# Side-chain swaps in a nanobody against a Moraxella ANR family regulator

The target is an ANR family transcriptional regulator from Moraxella.

Target sequence: MNNITTLLELEQARQELLHAELPADIKASQAEKLGDYRTAKRLWETVAKSAEKDSLTQKYAQIRHNFCQSAVMHNYKRPELKNLEANHVKA

Starting nanobody (VHH), numbered sequentially along the chain: EVQLVESGGGVVQPGGSLRLSCVASRITVSTRPMAWYRQTPGNQRDWLATIYSAGAKTYADSVKGRFTVSRDNAKNTVYLQMNSLRPEDTALYYCRDLKYGYWGQGTLVTVSS

The predicted pose of the binder on its target:
């Protein structure tokens, strides 16, 4: 029951993020924080492609893209998602 | 027309706390993601926190563990509780509707050293 509710809340947040009035780099960062690494990977790729060549923005976006790609390939789950199942009883 | 009105800013000592409020009109805060940003002179506005319609929350690393976003749907108000304030938190704080991109006019927080 609680795990399903928490997952539905996270899925609703992901949908709202996709339609939000935000730059792609901010969407990518927030998708990462929500654990949507597939979406974050694609958004970081877009940020890296549109940034000035060799800029700090481009380098950062490439680093985050690579992290998200690894997270997708290894089916990484954020500790917060795992801990929501364990920590529901707390206030 | 949509209005977002921030309040609760002021002068506070390092280590202190403040609670900011953002009262919305003509939009309902519980049906869209709402966010807090801050801006120092000469810099872009920095995202701090988002609360999504179903209650999920995200935070920038610089404020995680010190700031908490929340809302009161009956008052159509979003809050930012700021604890353990530091001089670098001195800024103009904005609330924002992320569905349509509306901004408030901001409330000033000064953390004096």
């Amino acid at each position: 029951m609680n795990n399903i509710t928490t997952l539905l809340e996270l899925e609703q947040a992901r949908q709202e993020l996709l339609h939000a009035e935000l730059p792609a780099d901010i969407k990518a960062s927030q998708a990462e924080k929500l654990g949507d690494y597939r979406t974050a990977k694609r958004l970081w790729e877009t940020v890296a492609k549109s940034a000035e060549k060799d800029s700090l923005t481009q380098k950062y976006a490439q680093i985050r893209h690579n992290f998200c790609q690894s997270a997708v390939m290894h089916n990484y789950k954020r500790p917060e998602l795992k801990n929501l199942e364990a920590n529901h009883v707390k206030a | 027309e949509v209005q977002l009105v921030e309040s609760g800013g002021g002068v506070v000592q390092p280590g202190g706390s403040l609670r900011l409020s953002c009262v919305a009109s003509r939009i309902t805060v519980s049906t869209r993601p709402m966010a807090w940003y801050r801006q120092t002179p000469g810099n872009q506005r920095d995202w701090l926190a988002t609360i999504y319609s179903a209650g999920a929350k995200t935070y920038a690393d610089s404020v995680k563990g010190r700031f908490t976003v929340s809302r009161d749907n009956a008052k159509n108000t979003v809050y930012l509780q700021m604890n353990s304030l530091r001089p670098e938190d001195t800024a103009l704080y904005y609330c924002r509707d992320l569905k349509y991109g509306y901004w408030g006019q901001g409330t000033l927080v000064t953390v004096s050293s």

All structures and effects described here are computed, so each verdict rests on a prediction rather than a measurement.

## Step 1: K57E

The K57E swap in the binder's CDR2 is predicted to be neutral, and the starting design remains the parent, the design on which the next swap is made. Neither lysine nor glutamate keeps a stable contact with the target, which probably explains why reversing the charge matters so little.

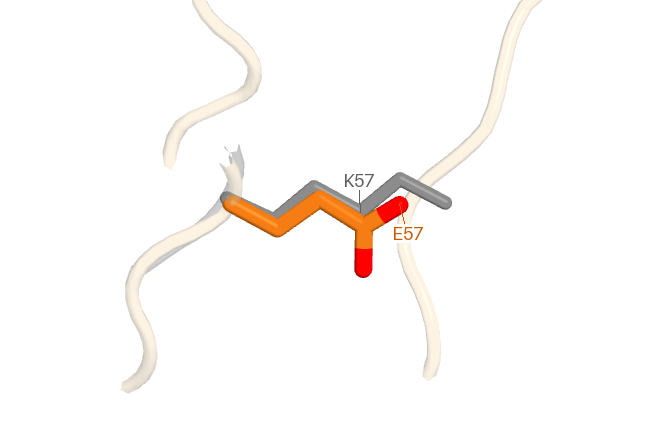
K57E, with the old side chain in gray and the new in orange; target residues, blue in the close-ups, are too distant to appear here. These views use one predicted model apiece and draw its polar contacts as dashes; the text counts only contacts that most of the models share.

## Step 2: P33N

P33N, in CDR1, has a strongly negative predicted effect and is discarded. The proline rests against target E16, whereas the asparagine variant cannot be placed reliably on the target. Proline may supply both a compact nonpolar surface and a restraint on the loop, neither of which asparagine would preserve.

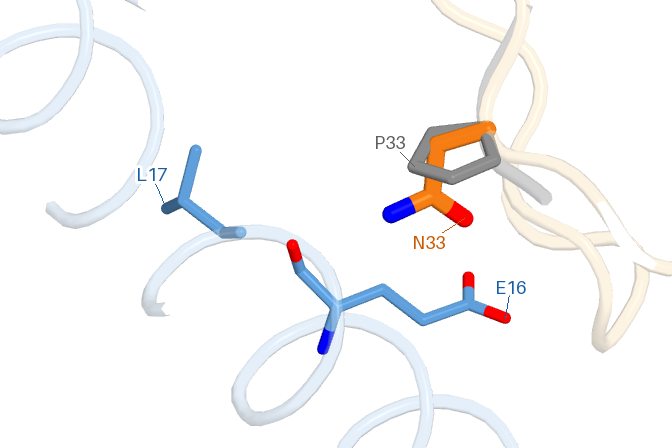
P33N laid onto the parent's pose, beside target E16 and L17.

## Step 3: G101R

G101R, in CDR3, leaves predicted binding about the same and is not kept. Glycine only grazes target E21, while arginine lies against it and forms a salt bridge. Binder W47, A56 and K57 also gain contacts with target I26, I4 and N3, respectively. These additions bring no net benefit, perhaps because ordering and desolvating an arginine has its own cost.

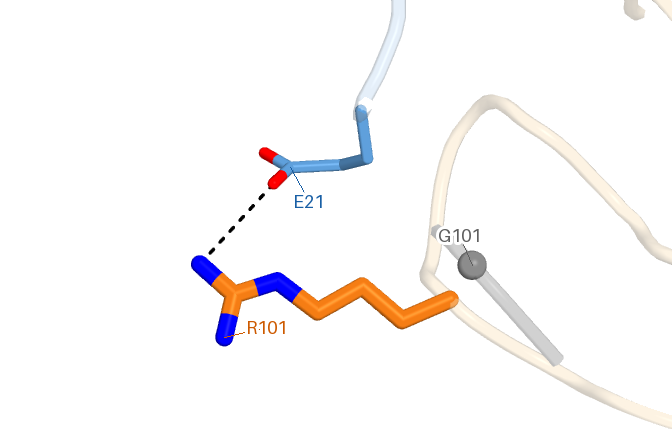
G101R beside target E21.

## Step 4: L98N

L98N, also in CDR3, is predicted to strengthen binding, and the variant becomes the parent. Leucine and asparagine both touch target L22 and share a main-chain hydrogen bond with target E21. Elsewhere, hydrogen bonds from binder Y52 to target Q30 and from the binder Y59 backbone to target K33 disappear. The contacts do not explain the gain, though they suggest that this target loop does not need a hydrophobic partner at position 98.

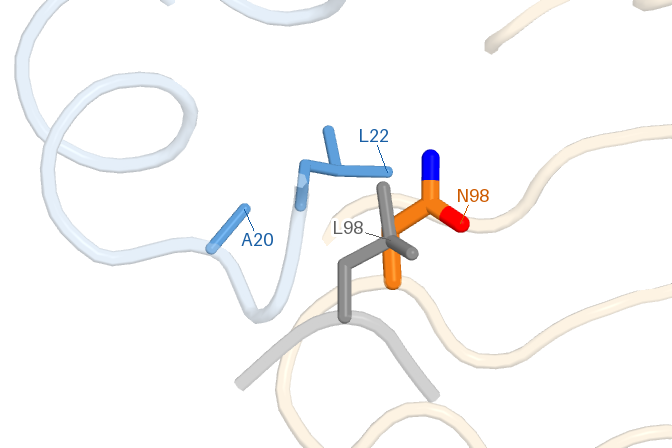
L98N with target A20 and L22.

## Step 5: A56I/K57E

The CDR2 pair A56I/K57E outperforms the parent in silico, and both swaps are carried forward. Alanine hardly reaches target E9 and A13, but the larger isoleucine settles against E9, L10 and A13 on that helix. Binder position 57 still has no lasting partner. The binder Y59 backbone regains its bond to target K33, while binder A54 loses touch with target Q12.

Since K57E alone is neutral in the starting design, the added nonpolar surface of isoleucine is the likelier source of the gain.

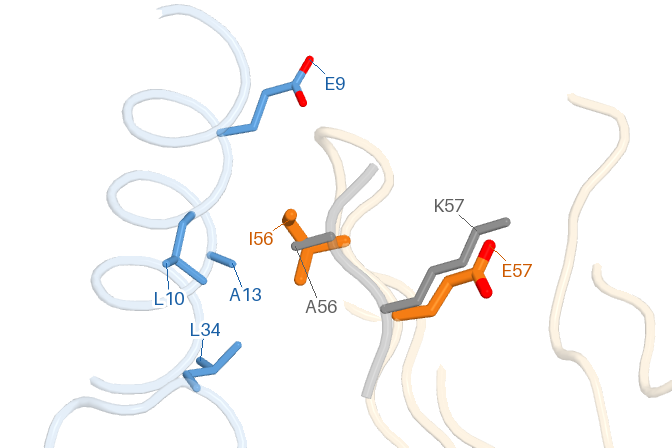
A56I/K57E with target E9, L10, A13 and L34.

## Step 6: T31D/A54E

For T31D/A54E the predicted effect is strongly negative, so the parent stands. Binder T31 in CDR1 originally skims target E16, and A54 in CDR2 sits against target E9. After the swaps, no dependable binding arrangement emerges. Bringing carboxylates toward an acidic helix face plausibly causes repulsion, although the share of each swap is unknown.

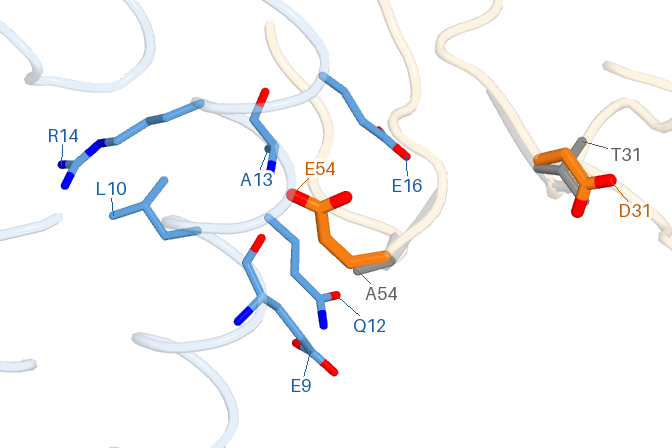
T31D/A54E laid onto the parent's pose, with target E9, L10, Q12, A13, R14 and E16.

## Step 7: Y52P/I56N

Y52P/I56N is predicted to weaken binding greatly and is dropped. In the parent, Y52 covers target A13, L17 and L34, and I56 meets target E9, L10 and A13. The variant's position on the target is uncertain. Both swaps withdraw nonpolar surface from a largely hydrophobic patch, and proline may also distort CDR2.

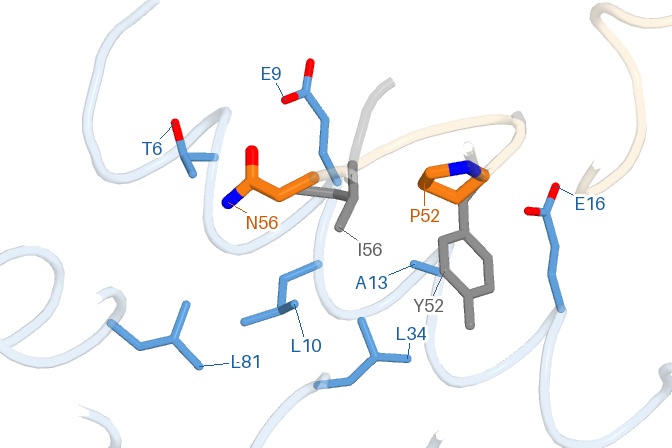
Y52P/I56N superimposed on the parent's pose, with target residues including E9, L10, A13 and L34.

## Step 8: T58F/N98G

The predicted effect of T58F/N98G is positive, making this variant the new parent. Threonine at CDR2 position 58 contacts target K33 and L34, and phenylalanine extends that reach to M1 and Q30. Glycine at binder position 98 gives up the contact with target L22 but keeps the main-chain bond to E21.

The nanobody also shifts. Its W47 moves from target Q30 and K33 to I26, while its Y52 leaves target A13, meets E16 and recovers the hydrogen bond to Q30. A broad ring may suit the nonpolar parts of the surrounding side chains, and glycine may let CDR3 adjust, but the two contributions cannot be separated here.

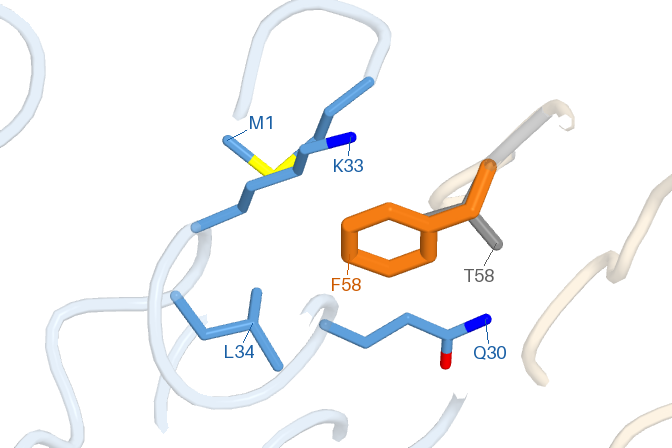
T58F with target M1, Q30, K33 and L34, the old binder laid onto the new pose.

## Step 9: T50Y/F58L

T50Y/F58L underperforms in silico and is set aside. Binder T50 only brushes target L22 and Q30, whereas tyrosine lies against A20 and L22 and hydrogen-bonds to the E16 backbone. Leucine at binder position 58 retains only target Q30, losing M1, K33 and L34.

The binder moves, bringing its Y37 and W47 onto the target's E21–P23 loop, while its Y52 and A54 lose packing on the helices. The new loop contacts appear not to repay what is lost, though either swap could be responsible.

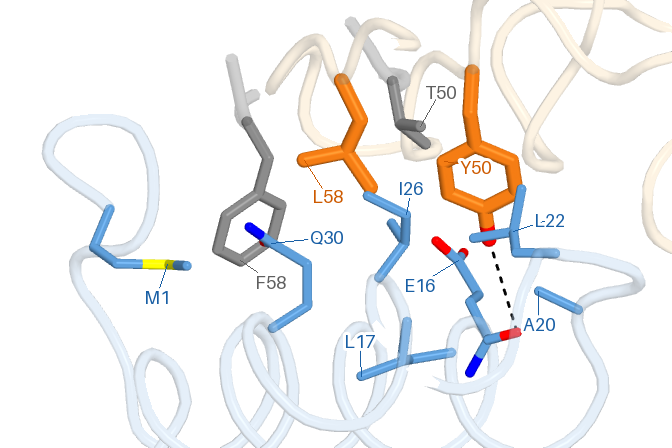
T50Y/F58L with target M1, E16, L17, A20, L22, I26 and Q30.

## Step 10: E57D

E57D makes no appreciable predicted difference, and glutamate stays. In the parent's current pose, E57 lies against target N2 and forms backbone hydrogen bonds with it. The shorter aspartate only skims target M1 and N3. The bond from the binder G55 backbone to target N2 also goes, as does the contact of binder I56 with target M1. These links to the target's N-terminus therefore seem to contribute little.

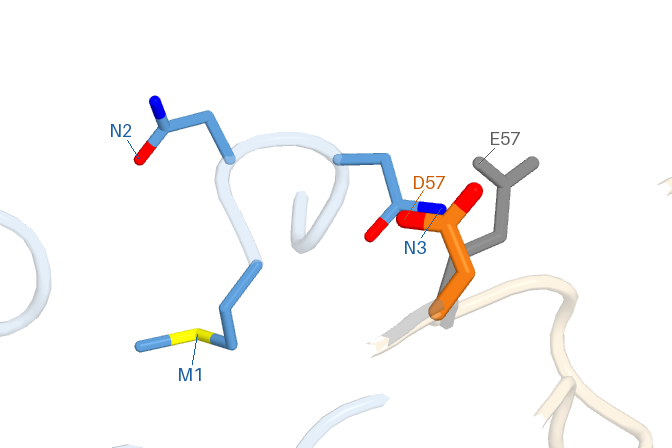
E57D beside target M1, N2 and N3.

## Step 11: A35I

With A35I in CDR1, the design performs about as well as the parent in silico, and the swap is not retained. Isoleucine turns a marginal contact with target L22 into closer packing, and binder I56 picks up target L34. There seems to be room for the branched side chain, but no clear reward for filling it.

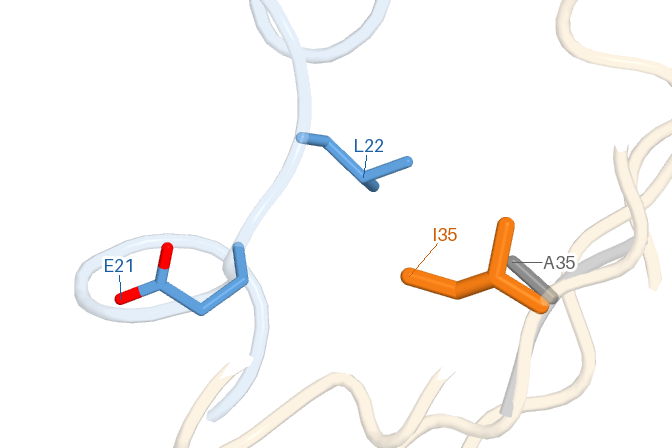
A35I with target E21 and L22.

## Step 12: G98R

G98R is predicted to weaken binding sharply, so glycine is kept. The parent's G98 bonds to target E21 backbone to backbone, while the arginine variant has no trustworthy placement. Leucine and asparagine both support that bond in earlier designs, so glycine is not required for it. Arginine may simply be too long for the site in the shifted pose, despite the acidic residue nearby.

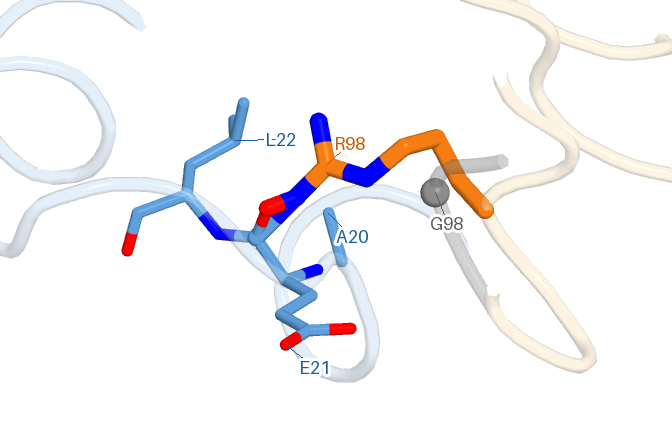
G98R with target A20, E21 and L22.

## Step 13: S53H/Y100H

S53H/Y100H has a negative predicted effect and is not adopted. Binder S53 hydrogen-bonds to target E16 through both backbone and hydroxyl, and histidine preserves only the backbone bond. In CDR3, position 100 stays at the fringe of target E21 with either ring. Binder A54 loses target E9, and binder G55 and E57 lose contacts with target N2. The contacts point toward the loss of serine as the cause, but neither swap is tested alone.

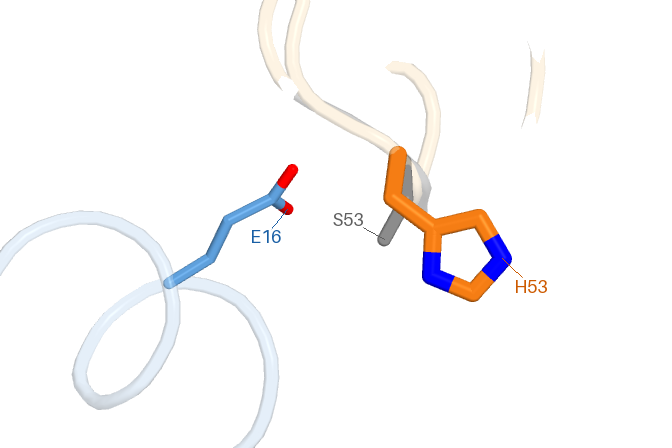
S53H beside target E16.

## Step 14: A35L/G101R

A35L/G101R underperforms by a wide margin in silico, leaving the parent unchanged. Faint contacts become closer ones: binder L35 meets target L22, and R101 forms a salt bridge with target E21. CDR2 rearranges as well. Its T50, Y52 and I56 gain target Q30, A13 and L10, respectively, while G55 and I56 release target N2, M1 and I4.

The contacts do not readily explain so large a drop. G101R is neutral in the starting design and A35I in this parent, so leucine's particular shape or the combination may be at fault.

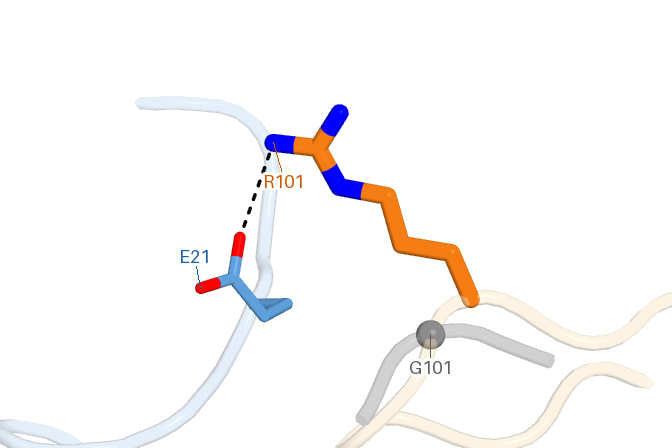
G101R, from the A35L/G101R pair, with target E21.

## Step 15: Y52D/S53W

The predicted effect of Y52D/S53W is strongly negative, and the pair is rejected. The parent's Y52 lies across target E16, L17 and Q30 and hydrogen-bonds to Q30, while its S53 holds E16. No credible complex is obtained for the variant. Aspartate would replace an aromatic surface with negative charge near target E16, and tryptophan would put great bulk where a hydroxyl fits. Either could disrupt the site.

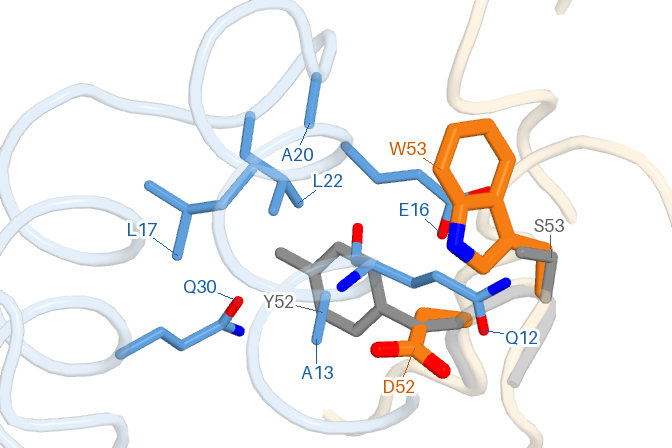
Y52D/S53W laid onto the parent's pose, with target residues including E16, L17 and Q30.

## Step 16: F58Q

On its own, F58Q is predicted to weaken binding markedly, and phenylalanine stays. Of the ring's target partners M1, Q30, K33 and L34, glutamine keeps only Q30. Binder Y52 also loses target E16, and CDR2 loosens from the target's N-terminus. This single swap isolates position 58 and suggests that a flexible polar amide cannot replace a flat hydrophobic face there.

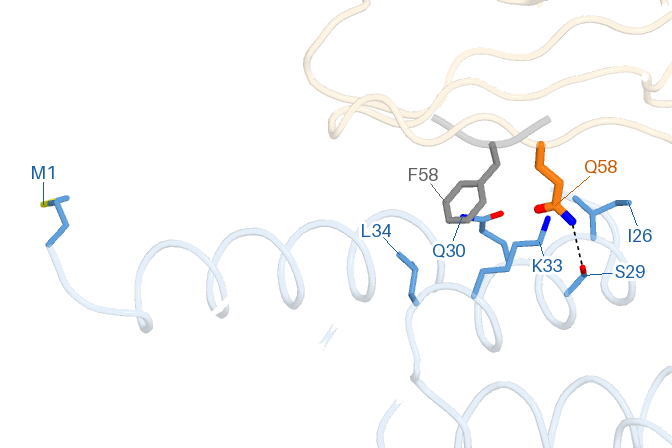
F58Q with target M1, I26, S29, Q30, K33 and L34.

## Step 17: F58I/R96K

In silico, F58I/R96K falls far below the parent and is discarded. Isoleucine still touches target Q30, K33 and L34, but not M1. In CDR3, R96 lies against target E21, bonds to its backbone and forms a salt bridge with it; lysine keeps only the backbone bond. Binder W47 and T50 gain contacts around target Q30, while Y52 loses packing on target E16 and Q30.

Preserving hydrophobicity and charge is not enough for this pair. The flat shape of the ring, the guanidinium group or both probably matters.

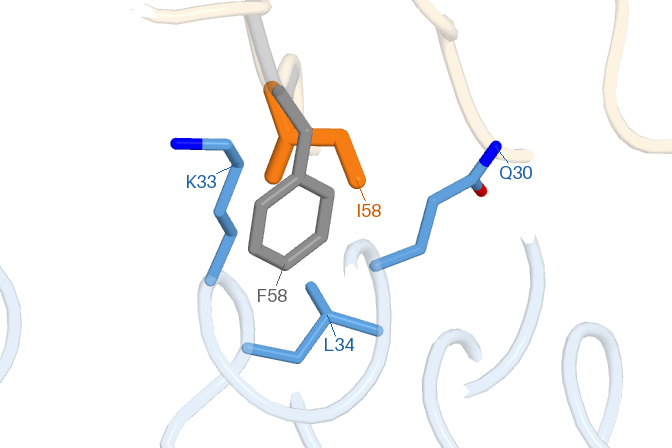
F58I with target Q30, K33 and L34, the old binder laid onto the new pose.

## Step 18: S53N/R96V

A strongly negative predicted effect follows S53N/R96V, and neither swap is kept. Asparagine touches target E16 and retains the backbone bond, but lacks serine's side-chain bond. Valine has no lasting contact in place of arginine's hold on target E21. Binder A54 trades target E9 for a backbone bond to E16, and binder P33 loses E16. Removing the salt bridge is a plausible cause, though both glutamate sites change together.

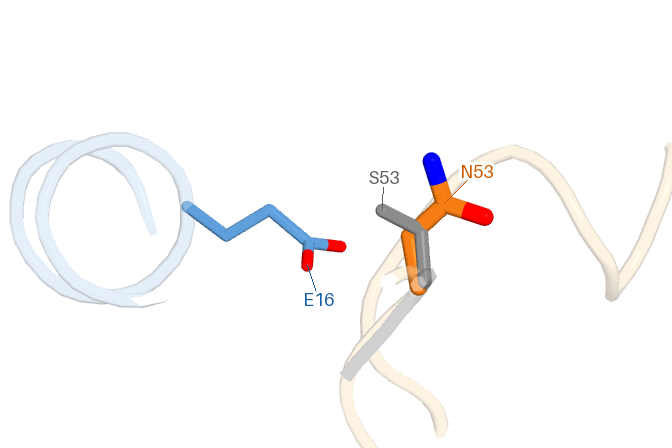
S53N beside target E16.

## Step 19: S53N/F58Y

S53N/F58Y is predicted to weaken binding substantially, so the parent is retained. Here asparagine keeps both kinds of hydrogen bond to target E16, yet binder P33 and A54 again lose their packing on target E16 and E9. Tyrosine holds target Q30 and K33 but loses the hydrophobic M1 and L34. Its hydroxyl may be unwelcome there, or asparagine may displace its neighbors; the pair does not distinguish these explanations.

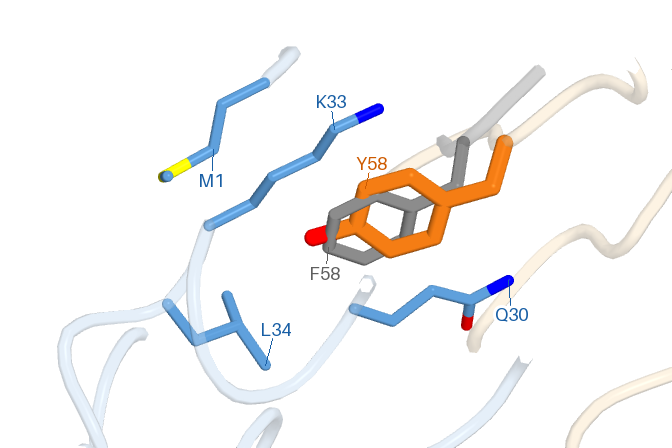
F58Y with target M1, Q30, K33 and L34.

## The resulting design

The best design overall comes from step 8 and carries A56I/K57E/T58F/L98G relative to the start. It far outperforms the starting nanobody in silico, and its interface is predicted with confidence.

Final sequence: EVQLVESGGGVVQPGGSLRLSCVASRITVSTRPMAWYRQTPGNQRDWLATIYSAGIEFYADSVKGRFTVSRDNAKNTVYLQMNSLRPEDTALYYCRDGKYGYWGQGTLVTVSS

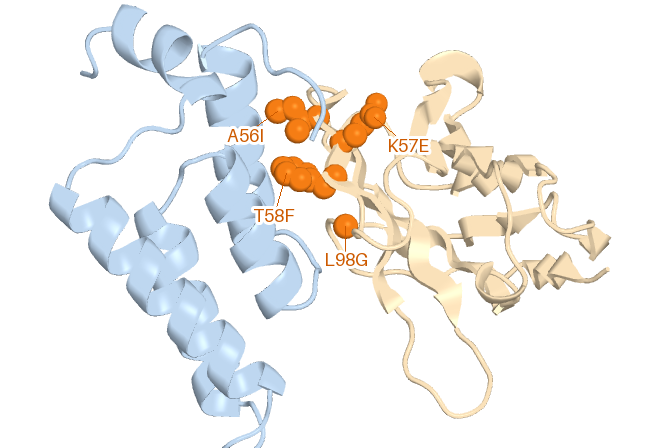
The final complex, with the target in pale blue, the binder in pale orange and the side chains that differ from the start as orange spheres.

## What this target wants from a binder

The predictions favor a CDR2 that presents aromatic and aliphatic surface to the target's helices and N-terminus. The clearest preference is for phenylalanine at binder position 58, against target M1, Q30, K33 and L34. Every variant that replaces it underperforms, although only glutamine is tested alone. Paired swaps also support Y52, against target E16, L17 and Q30, and a hydrophobic residue such as isoleucine at 56.

Around the target's glutamates, the predictions favor closely fitted partners. Target E16 is served by binder P33 and the small hydroxyl side chain of S53. Target E21 is held by the salt bridge from binder R96 and by the backbone at position 98, where glycine or asparagine features in the improved designs.

The predictions argue against asparagine at binder position 33, arginine at 98, the A35L/G101R combination, and variants that bring acidic groups toward target E9 and E16 or enlarge position 53. Position 57 tolerates the swaps tried. Extra contacts at 35 or 101 alone bring no predicted gain, so preserving the fit of the central residues appears to matter more than adding contacts around them.